Substitutions in a nanobody against a marine sediment protein

The chemical problem at this site was how to fit a set of loops to a surface of mixed character, where nonpolar and aromatic side chains on a stretch of β-sheet lie close to both acidic and basic groups. Covering nonpolar surface is generally favorable, but covering a polar group costs it its water, and something has to take that water's place.

The target was a peptidase M28 domain-containing protein from a marine sediment metagenome, and the binder was a 126-residue nanobody. All structures and binding effects described here came from computation, and none was measured.

Target sequence: MTTKYILEGKTPKPVDNILEWGRWFETADRKVAYTKMWLDVNVSTVFLGLDHSFGRGTPILFETMIFGGKQDDYQERYHTWEEAEVGHKQACILSEGNFFEFLYTLLKVAFGPRAKKGD

Starting nanobody: EVQLLESGGGLVQAGDSLRLSCAASGRTSDVNIMGWFRQAPGKEREFVAAITRSGRRTYYADSVKGRFTISRDNAKNTVYLQMNSLKPEDTAIYYCAATVFGYSDEYGIKLYYDYWGQGTQVTVSS

Computed backbone of the complex, before any changes:
């Protein structure tokens, strides 16, 4: 059984009426967080509105995705808004590796073995 | 702001192939998902396909799975829809769409697009 949910503030509430759900969904702000990282990497965390456990356990209602970078395939899901906020920060931390790899590469080109030869 | 320009539409016969292109311009680095929608005369607009910025995730309507392929060229900021084995029921105006805020769930990916192109006509004759 698929359970539909809306948000009242940050709290998911089940809704049985498909028309009520649809009307809410058309206008709702489902964003938990959105962060633009360096190197065109974006981290997006949203309320799903549909229980992705499909009624078999604690509802899964939130999702983080990373767009761009090495973690572009990243997808993590959560039960609560608060878990989603924590998960969003963790995804941002994970994606910081793209910047550190870029910086390492830049520093290696600038200050690597070739640069030391000039000393 | 993002501007989208579709091309590649035309008149073809059933069974033919056609490739649509959508060139994006403006603040394209903010675009996370691009997709295609279509609208036949007298019908509501329907989702066709979508692709993430990296191209690693793609989504298709059941009616086009196995026949249509969405792809992208990030160097040109262009998304393509390769349409094979075209049928008369594929006749429609095809619209390119793009969104900054990415919904990965099936319902969200069908509804929440911030930018739309003007459309390109595809006509498939018997």
């Amino acid at each position: 059984m698929t359970t539909k949910y809306i948000l009242e503030g940050k709290t998911p509430k089940p809704v049985d009426n498909i028309l009520e759900w649809g009307r809410w969904f058309e206008t709702a702000d489902r964003k938990v967080a959105y962060t633009k990282m360096w190197l065109d990497v974006n981290v997006s965390t949203v309320f799903l509105g549909l229980d992705h456990s499909f009624g078999r356990g604690t509802p899964i209602l939130f999702e983080t995705m990373i767009f761009g970078g090495k973690q572009d395939d990243y997808q993590e899901r959560y039960h609560t808004w608060e878990e989603a906020e924590v998960g969003h920060k963790q995804a941002c931390i994970l994606s910081e590796g793209n910047f550190f790899e870029f910086l390492y590469t830049l520093l290696k080109v600038a200050f690597g073995p070739r640069a030391k030869k000039g000393d | 702001e993002v501007q989208l320009l579709e091309s590649g539409g035309g008149l073809v016969q059933a069974g033919d192939s056609l490739r649509l292109s959508c060139a994006a311009s403006g603040r394209t680095s903010d675009v996370n998902i691009m997709g295609w929608f279509r609208q036949a005369p007298g019908k509501e607009r329907e989702f066709v396909a979508a692709i993430t910025r990296s191209g690693r995730r793609t989504y298709y309507a059941d009616s086009v799975k196995g026949r249509f392929t969405i792809s992208r060229d990030n160097a040109k900021n262009t998304v393509y829809l390769q349409m094979n084995s075209l049928k008369p029921e594929d006749t429609a105006i095809y619209y390119c769409a793009a969104t900054v805020f990415g919904y990965s769930d099936e319902y969200g990916i069908k509804l929440y697009y911030d930018y739309w192109g003007q459309g390109t006509q595809v006509t498939v004759s018997s």

Residues were numbered sequentially along each chain, without an antibody numbering scheme. In the starting model, CDR1 met the target's Y34, K36, N42 and F67, and CDR2 reached its D40, F67, D72 and D73. CDR3 lay across the strand residues S44, V46, E63 and M65 and extended to the helical F25. A script chose the substitutions, and each round was built on the running best and compared with it.

Round 1 made two substitutions in CDR3, F to L at position 101 and Y to S at position 103. F101 had packed against the target's V46, and Y103 against its R30 and V46. Of the two designs, the variant was predicted to be the better binder, and it became the running best. L101 kept V46 and added the target's K31, while S103 formed a hydrogen bond to the target's E63. A small hydroxyl plausibly suited that carboxylate, though this round could not divide the credit between the substitutions.

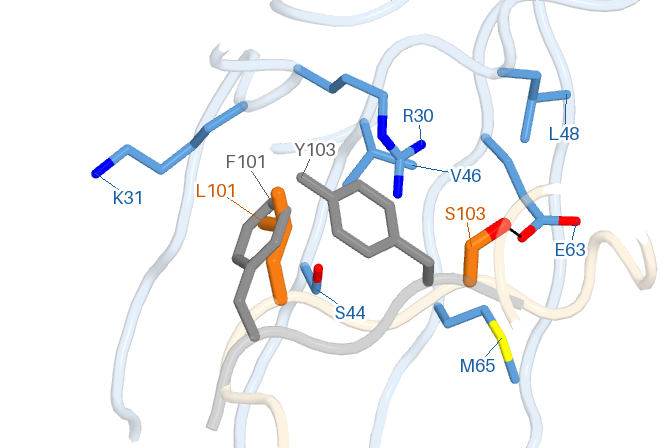
F101L and Y103S near the target's R30, K31, V46 and E63, with old side chains in gray, new ones in orange and target residues in blue. Only one of the repeated predictions is pictured each time, with dashes for its possible hydrogen bonds; a bond that most other predictions lack is treated as absent in the text.

Round 2 changed L to W at position 101, where leucine lay against the target's K31 and V46. The variant's predicted hold on the target was about the same, and leucine stayed. Tryptophan kept both contacts and also reached the target's A33 and Y34. There was evidently room for a large ring, but the extra coverage brought no clear benefit.

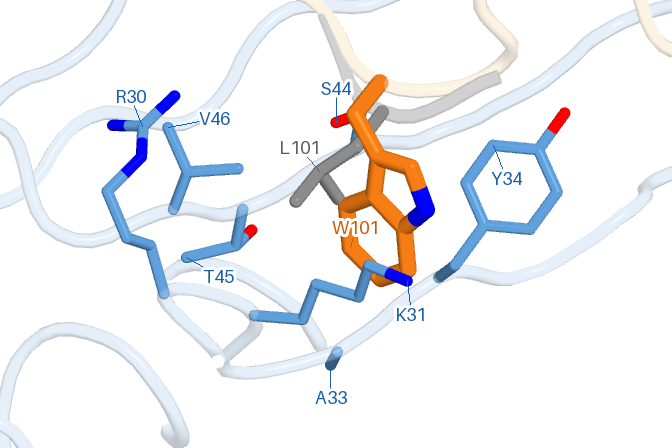
L101W with the target's K31, A33, Y34 and V46.

Round 3 changed S to D at position 104 in CDR3. Serine had hydrogen-bonded to the target's E63, Q75 and R77 and packed on its M65. The substitution left the nanobody a weaker predicted binder and was dropped. Aspartate kept the bond to Q75 and formed a salt bridge with R77, but it lost the bonds to E63 and put a negative charge beside that residue. A hydroxyl can both donate and accept hydrogen bonds, which probably served this mixed cluster better.

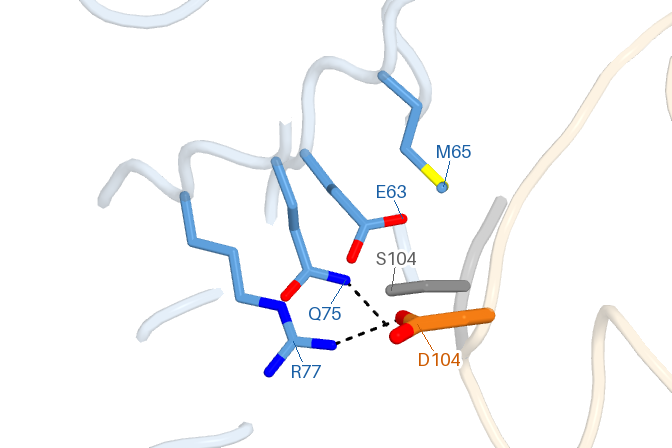
S104D among the target's E63, M65, Q75 and R77.

Round 4 combined G to Q at position 102 with L to Q at position 111, both in CDR3. G102 had made a backbone hydrogen bond to the target's S44, and L111 had packed on its F25. Carrying both, the binder formed a weaker modelled interaction than the running best, and neither was kept. Q102 preserved the backbone bond, whereas Q111 had no stable contact with the target. Losing nonpolar cover on F25 was a reasonable explanation, but a cost from replacing the glycine could not be excluded.

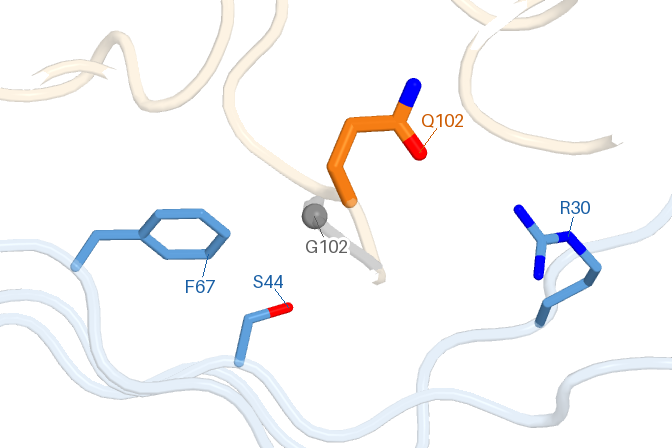
G102Q beside the target's R30, S44 and F67.

Round 5 changed G to F at position 108 in CDR3, where glycine only grazed the target's F25 and R30. Predicted binding went up, and this variant became the running best. The new ring packed against the target's R30 and V46. It probably filled space that glycine had left empty, since both valine and the hydrocarbon part of arginine make good surfaces for an aromatic ring.

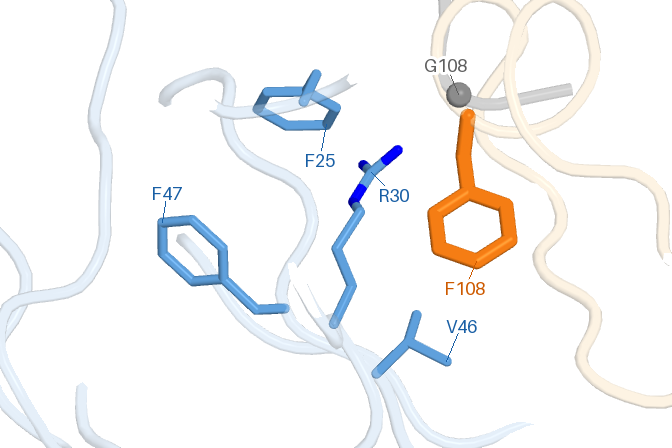
G108F with the target's F25, R30, V46 and F47.

Round 6 changed S to Y at position 103, restoring the starting residue in place of the serine bonded to the target's E63. With tyrosine in place, the binder was predicted to fall far short of the running best, so serine stayed. Y103 packed on the target's V46 but made no bond to E63, and the binder's F108 lost V46 and met the target's F25. The loss of a polar partner and competition between the two rings could both have contributed.

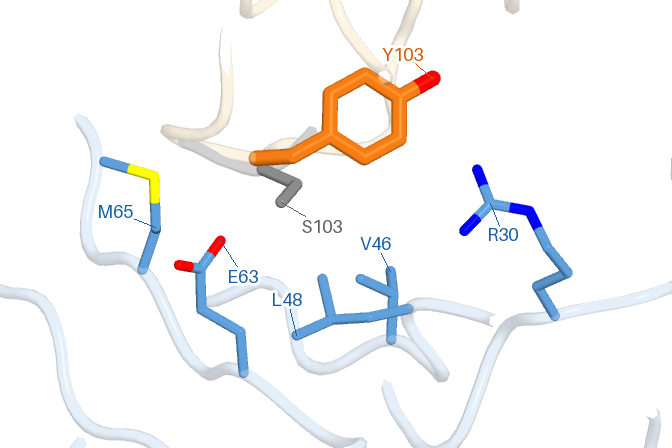
S103Y near the target's R30, V46, E63 and M65.

Round 7 changed T to A at position 99, a CDR3 residue with no lasting target contact. Between the running best and this variant, the prediction favored the variant, and alanine was carried forward. It made no lasting contact either, so the contacts did not explain the gain. An effect on the shape of the loop was possible.

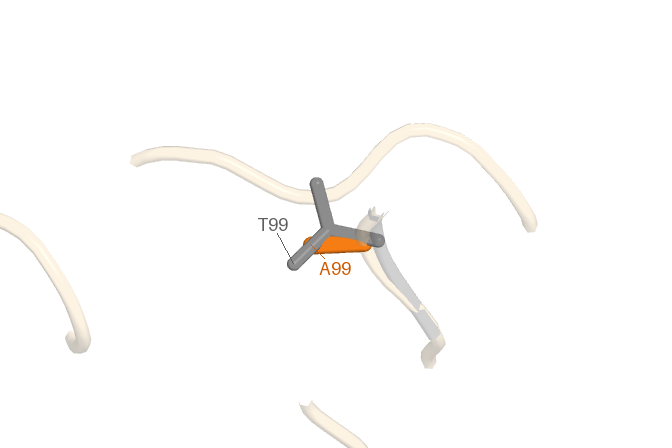
T99A, with no target residue close enough to be drawn.

Round 8 tried S to Y at position 103 again, now alongside A99, with serine still bonded to the target's E63. The variant's modelled hold was far weaker, and it was discarded. Once more tyrosine took the target's V46 and the E63 bond disappeared, while the binder's F108 shifted from V46 to the target's W21 and F25. The repetition supported the idea that a ring at 103 disturbed its neighbor's packing.

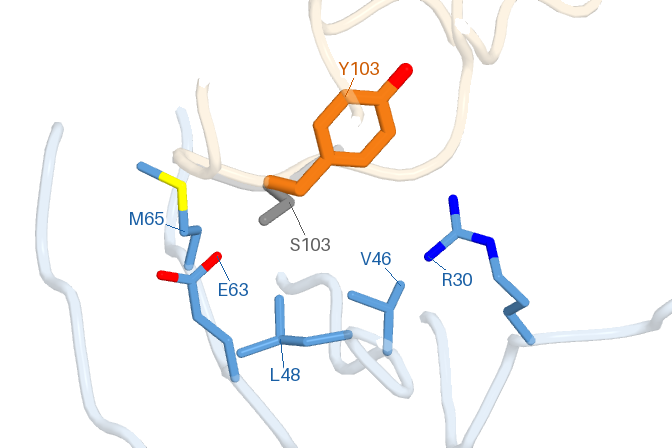
S103Y with the target's V46, L48 and E63.

Round 9 paired R to G at position 53 in CDR2 with L to F at position 101. R53 had hydrogen-bonded to the backbone of the target's D40 and F67, and L101 had packed on its K31, Y34 and V46. The pair left the nanobody a much weaker predicted binder and was not kept. G53 had no persistent contact, while F101 covered the same residues as tryptophan had. Since that larger ring had been tolerated, the missing arginine was the likelier cause, although it was not tested alone.

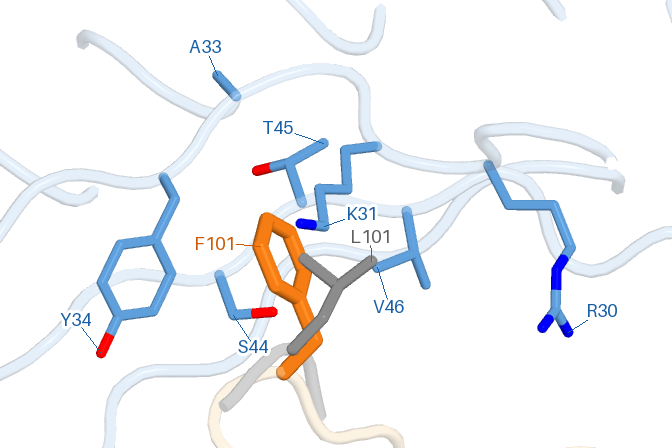
L101F against the target's K31, A33, Y34 and V46.

Round 10 changed L to S at position 101, replacing the side chain that covered the target's K31, Y34 and V46. Carrying serine, the binder formed a weaker predicted interaction than the running best, and leucine was retained. Serine only brushed those residues and the target's S44. Taken with the tryptophan result, this suggested that the position needed nonpolar bulk and that leucine supplied enough.

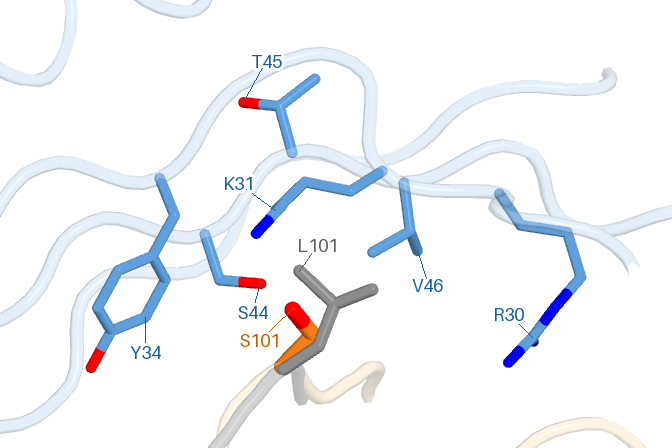
L101S near the target's K31, Y34, S44 and V46.

Round 11 changed F to Y at position 108, where the ring rested on the target's R30 and V46. Computed binding stayed roughly flat, and phenylalanine remained. Tyrosine kept that packing, reached the target's L48 and added a hydrogen bond to R30. The shared ring seemed to do the work, with the new bond perhaps only repaying the cost of taking a hydroxyl out of water.

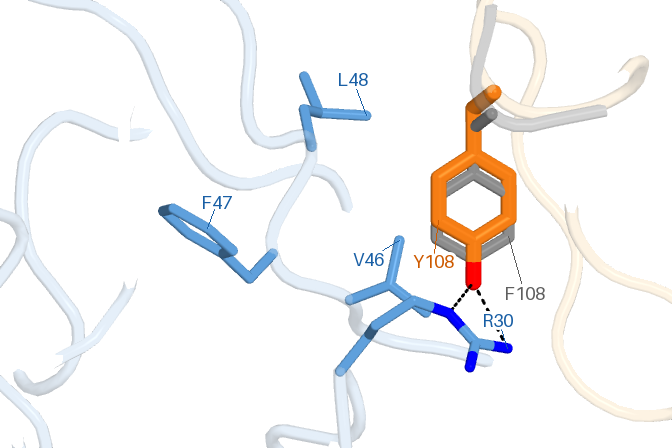
F108Y with the target's R30, V46 and L48.

Round 12 changed R to K at position 53, whose arginine bonded to the backbone of the target's D40 and F67. With lysine in place, the binder about matched the running best in the prediction, and arginine stayed. Lysine kept the backbone bond to D40, lost the one to F67 and gained a salt bridge with D40. Either long, positively charged donor appeared to suit this spot.

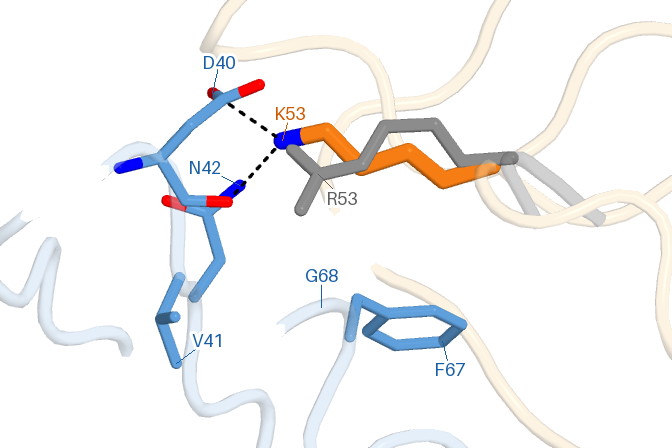
R53K beside the target's D40, N42 and F67.

Round 13 changed S to N at position 103, the binder's hydrogen-bond partner for the target's E63. Of the two, the running best was the better predicted binder, and it stood. Asparagine made only glancing contacts and no bond to E63, and the binder's F108 left the target's R30 and V46 for its W21 and F25. Polarity alone was apparently insufficient. As with tyrosine, a side chain larger than serine seemed to spoil both the bond and the adjacent packing.

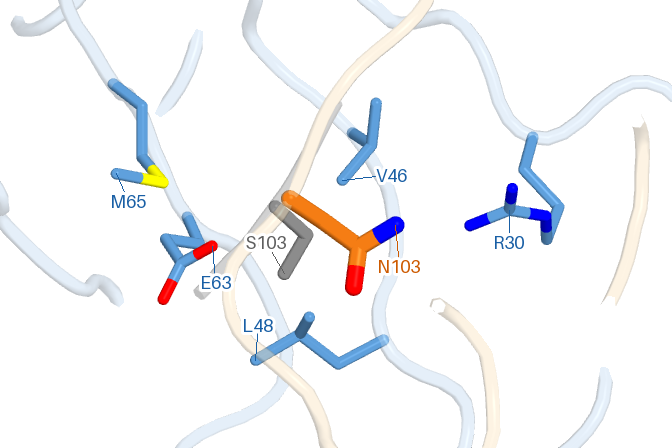
S103N among the target's R30, V46, E63 and M65.

Round 14 changed S to M at position 54 in CDR2, where serine hydrogen-bonded to the target's D72. The variant's predicted hold was essentially unchanged, and serine was kept. Methionine packed on the target's G68 and D72, while the binder's R56 lost its bond to the D72 backbone. The new packing may have offset the lost bonds, or this loop contact may have mattered little.

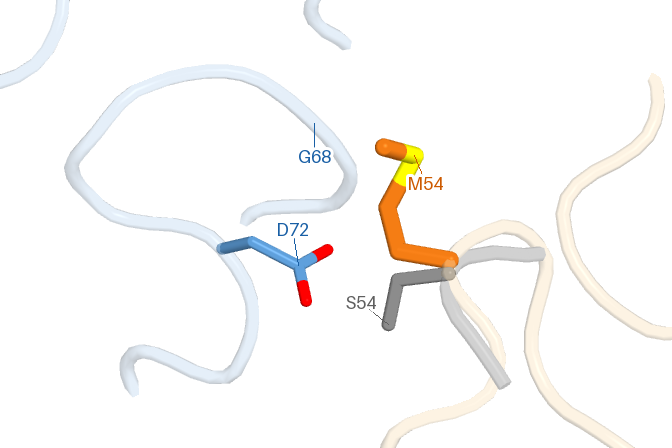
S54M next to the target's G68 and D72.

Round 15 returned to S to D at position 104, in a binder that now carried F108 and A99. Serine still linked the target's E63, Q75 and R77 and touched its M65. This time the substitution left the nanobody a far weaker predicted binder, and it was dropped. Aspartate again bonded to Q75 and paired with R77 while sitting close to E63, and here the M65 packing was lost too. In both backgrounds, the salt bridge apparently could not make up for the lost bonds and neighboring like charge.

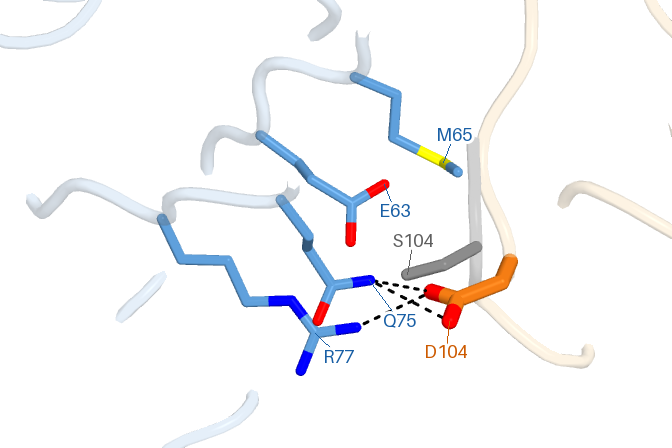
S104D with the target's E63, M65, Q75 and R77.

Round 16 changed L to E at position 111, where leucine packed on the target's W21 and F25. Carrying glutamate, the binder formed a much weaker modelled interaction than the running best, so leucine stayed. E111 still touched F25 but lost W21. Placing a carboxylate against an aromatic patch was probably costly, a reading consistent with the earlier variant that had glutamine here.

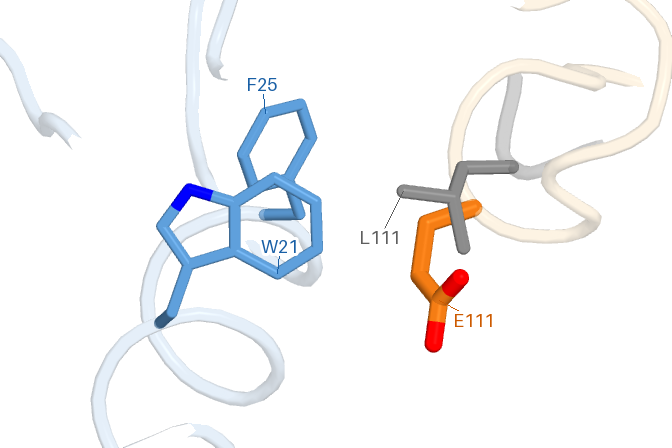
L111E beside the target's W21 and F25.

Round 17 changed F to I at position 108, replacing the ring on the target's R30 and V46. Predicted binding went down, and phenylalanine was retained. Isoleucine packed on the target's W21, F25, L48 and L50 instead. Since tyrosine had been tolerated, a flat ring on R30 and V46 seemed to matter more than nonpolar contact in general.

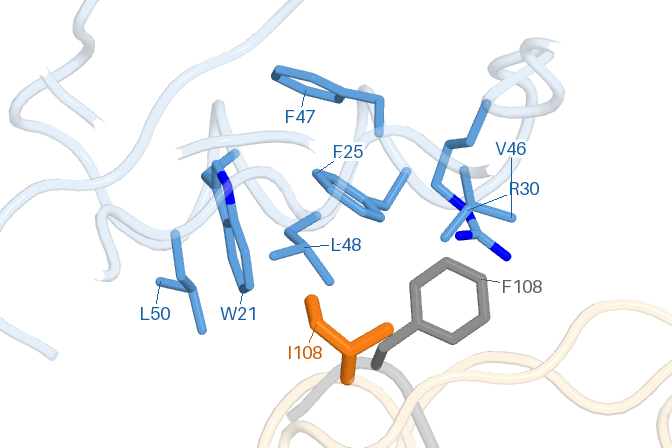
F108I among the target's W21, F25, R30, V46, L48 and L50.

Round 18 changed Y to G at position 112 in CDR3, where tyrosine packed on the target's R30. With glycine in place, the binder was predicted to outperform the running best, and it took over that role. G112 hardly reached R30, but the backbone of the binder's F108 gained a hydrogen bond to it, and the binder's S29 gained contact with the target's D40. Removing the ring may have let the loop settle more closely around R30.

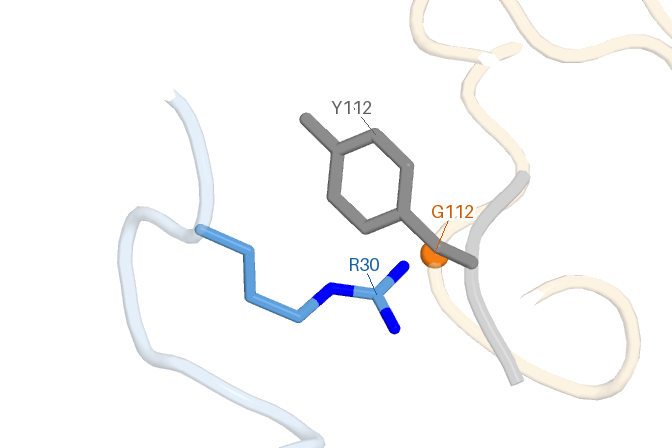
Y112G near the target's R30.

The round 18 design was the best overall, carrying T99A, F101L, Y103S, G108F and Y112G, all in CDR3. It was predicted to bind far better than the start, and its interface was modelled with confidence.

Final nanobody: EVQLLESGGGLVQAGDSLRLSCAASGRTSDVNIMGWFRQAPGKEREFVAAITRSGRRTYYADSVKGRFTISRDNAKNTVYLQMNSLKPEDTAIYYCAAAVLGSSDEYFIKLGYDYWGQGTQVTVSS

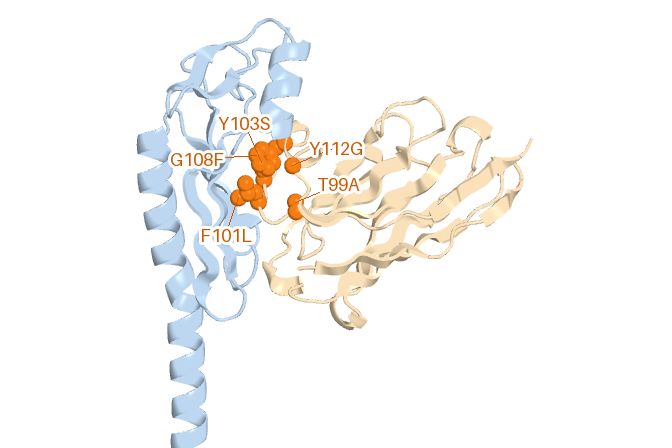
The whole final complex, with the target in pale blue, the binder in pale orange and the side chains that differ from the start as orange spheres.

For this target, the predictions favored a CDR3 with small hydroxyls on the polar cluster and nonpolar side chains beside it. Serine at binder positions 103 and 104 served the target's E63, with S104 also reaching Q75 and R77. Position 101 called for leucine or a larger nonpolar residue over the target's K31 and V46, position 108 for an aromatic ring on its R30 and V46, and position 111 for leucine against its F25. Alanine at 99 and glycine at 112 were preferred despite making little or no contact. In CDR2, arginine or lysine at 53 suited the target's D40, while 54 accepted serine or methionine. The CDR1 contacts with the target's Y34, K36, N42 and F67 were present in both the starting and final models, but no substitution tested them.

The predictions argued against tyrosine or asparagine at 103, a negative charge at 104 or 111, serine at 101 and isoleucine at 108. Glycine at 53 and glutamine at 102 or 111 were also suspect, though each was tried only as part of a pair.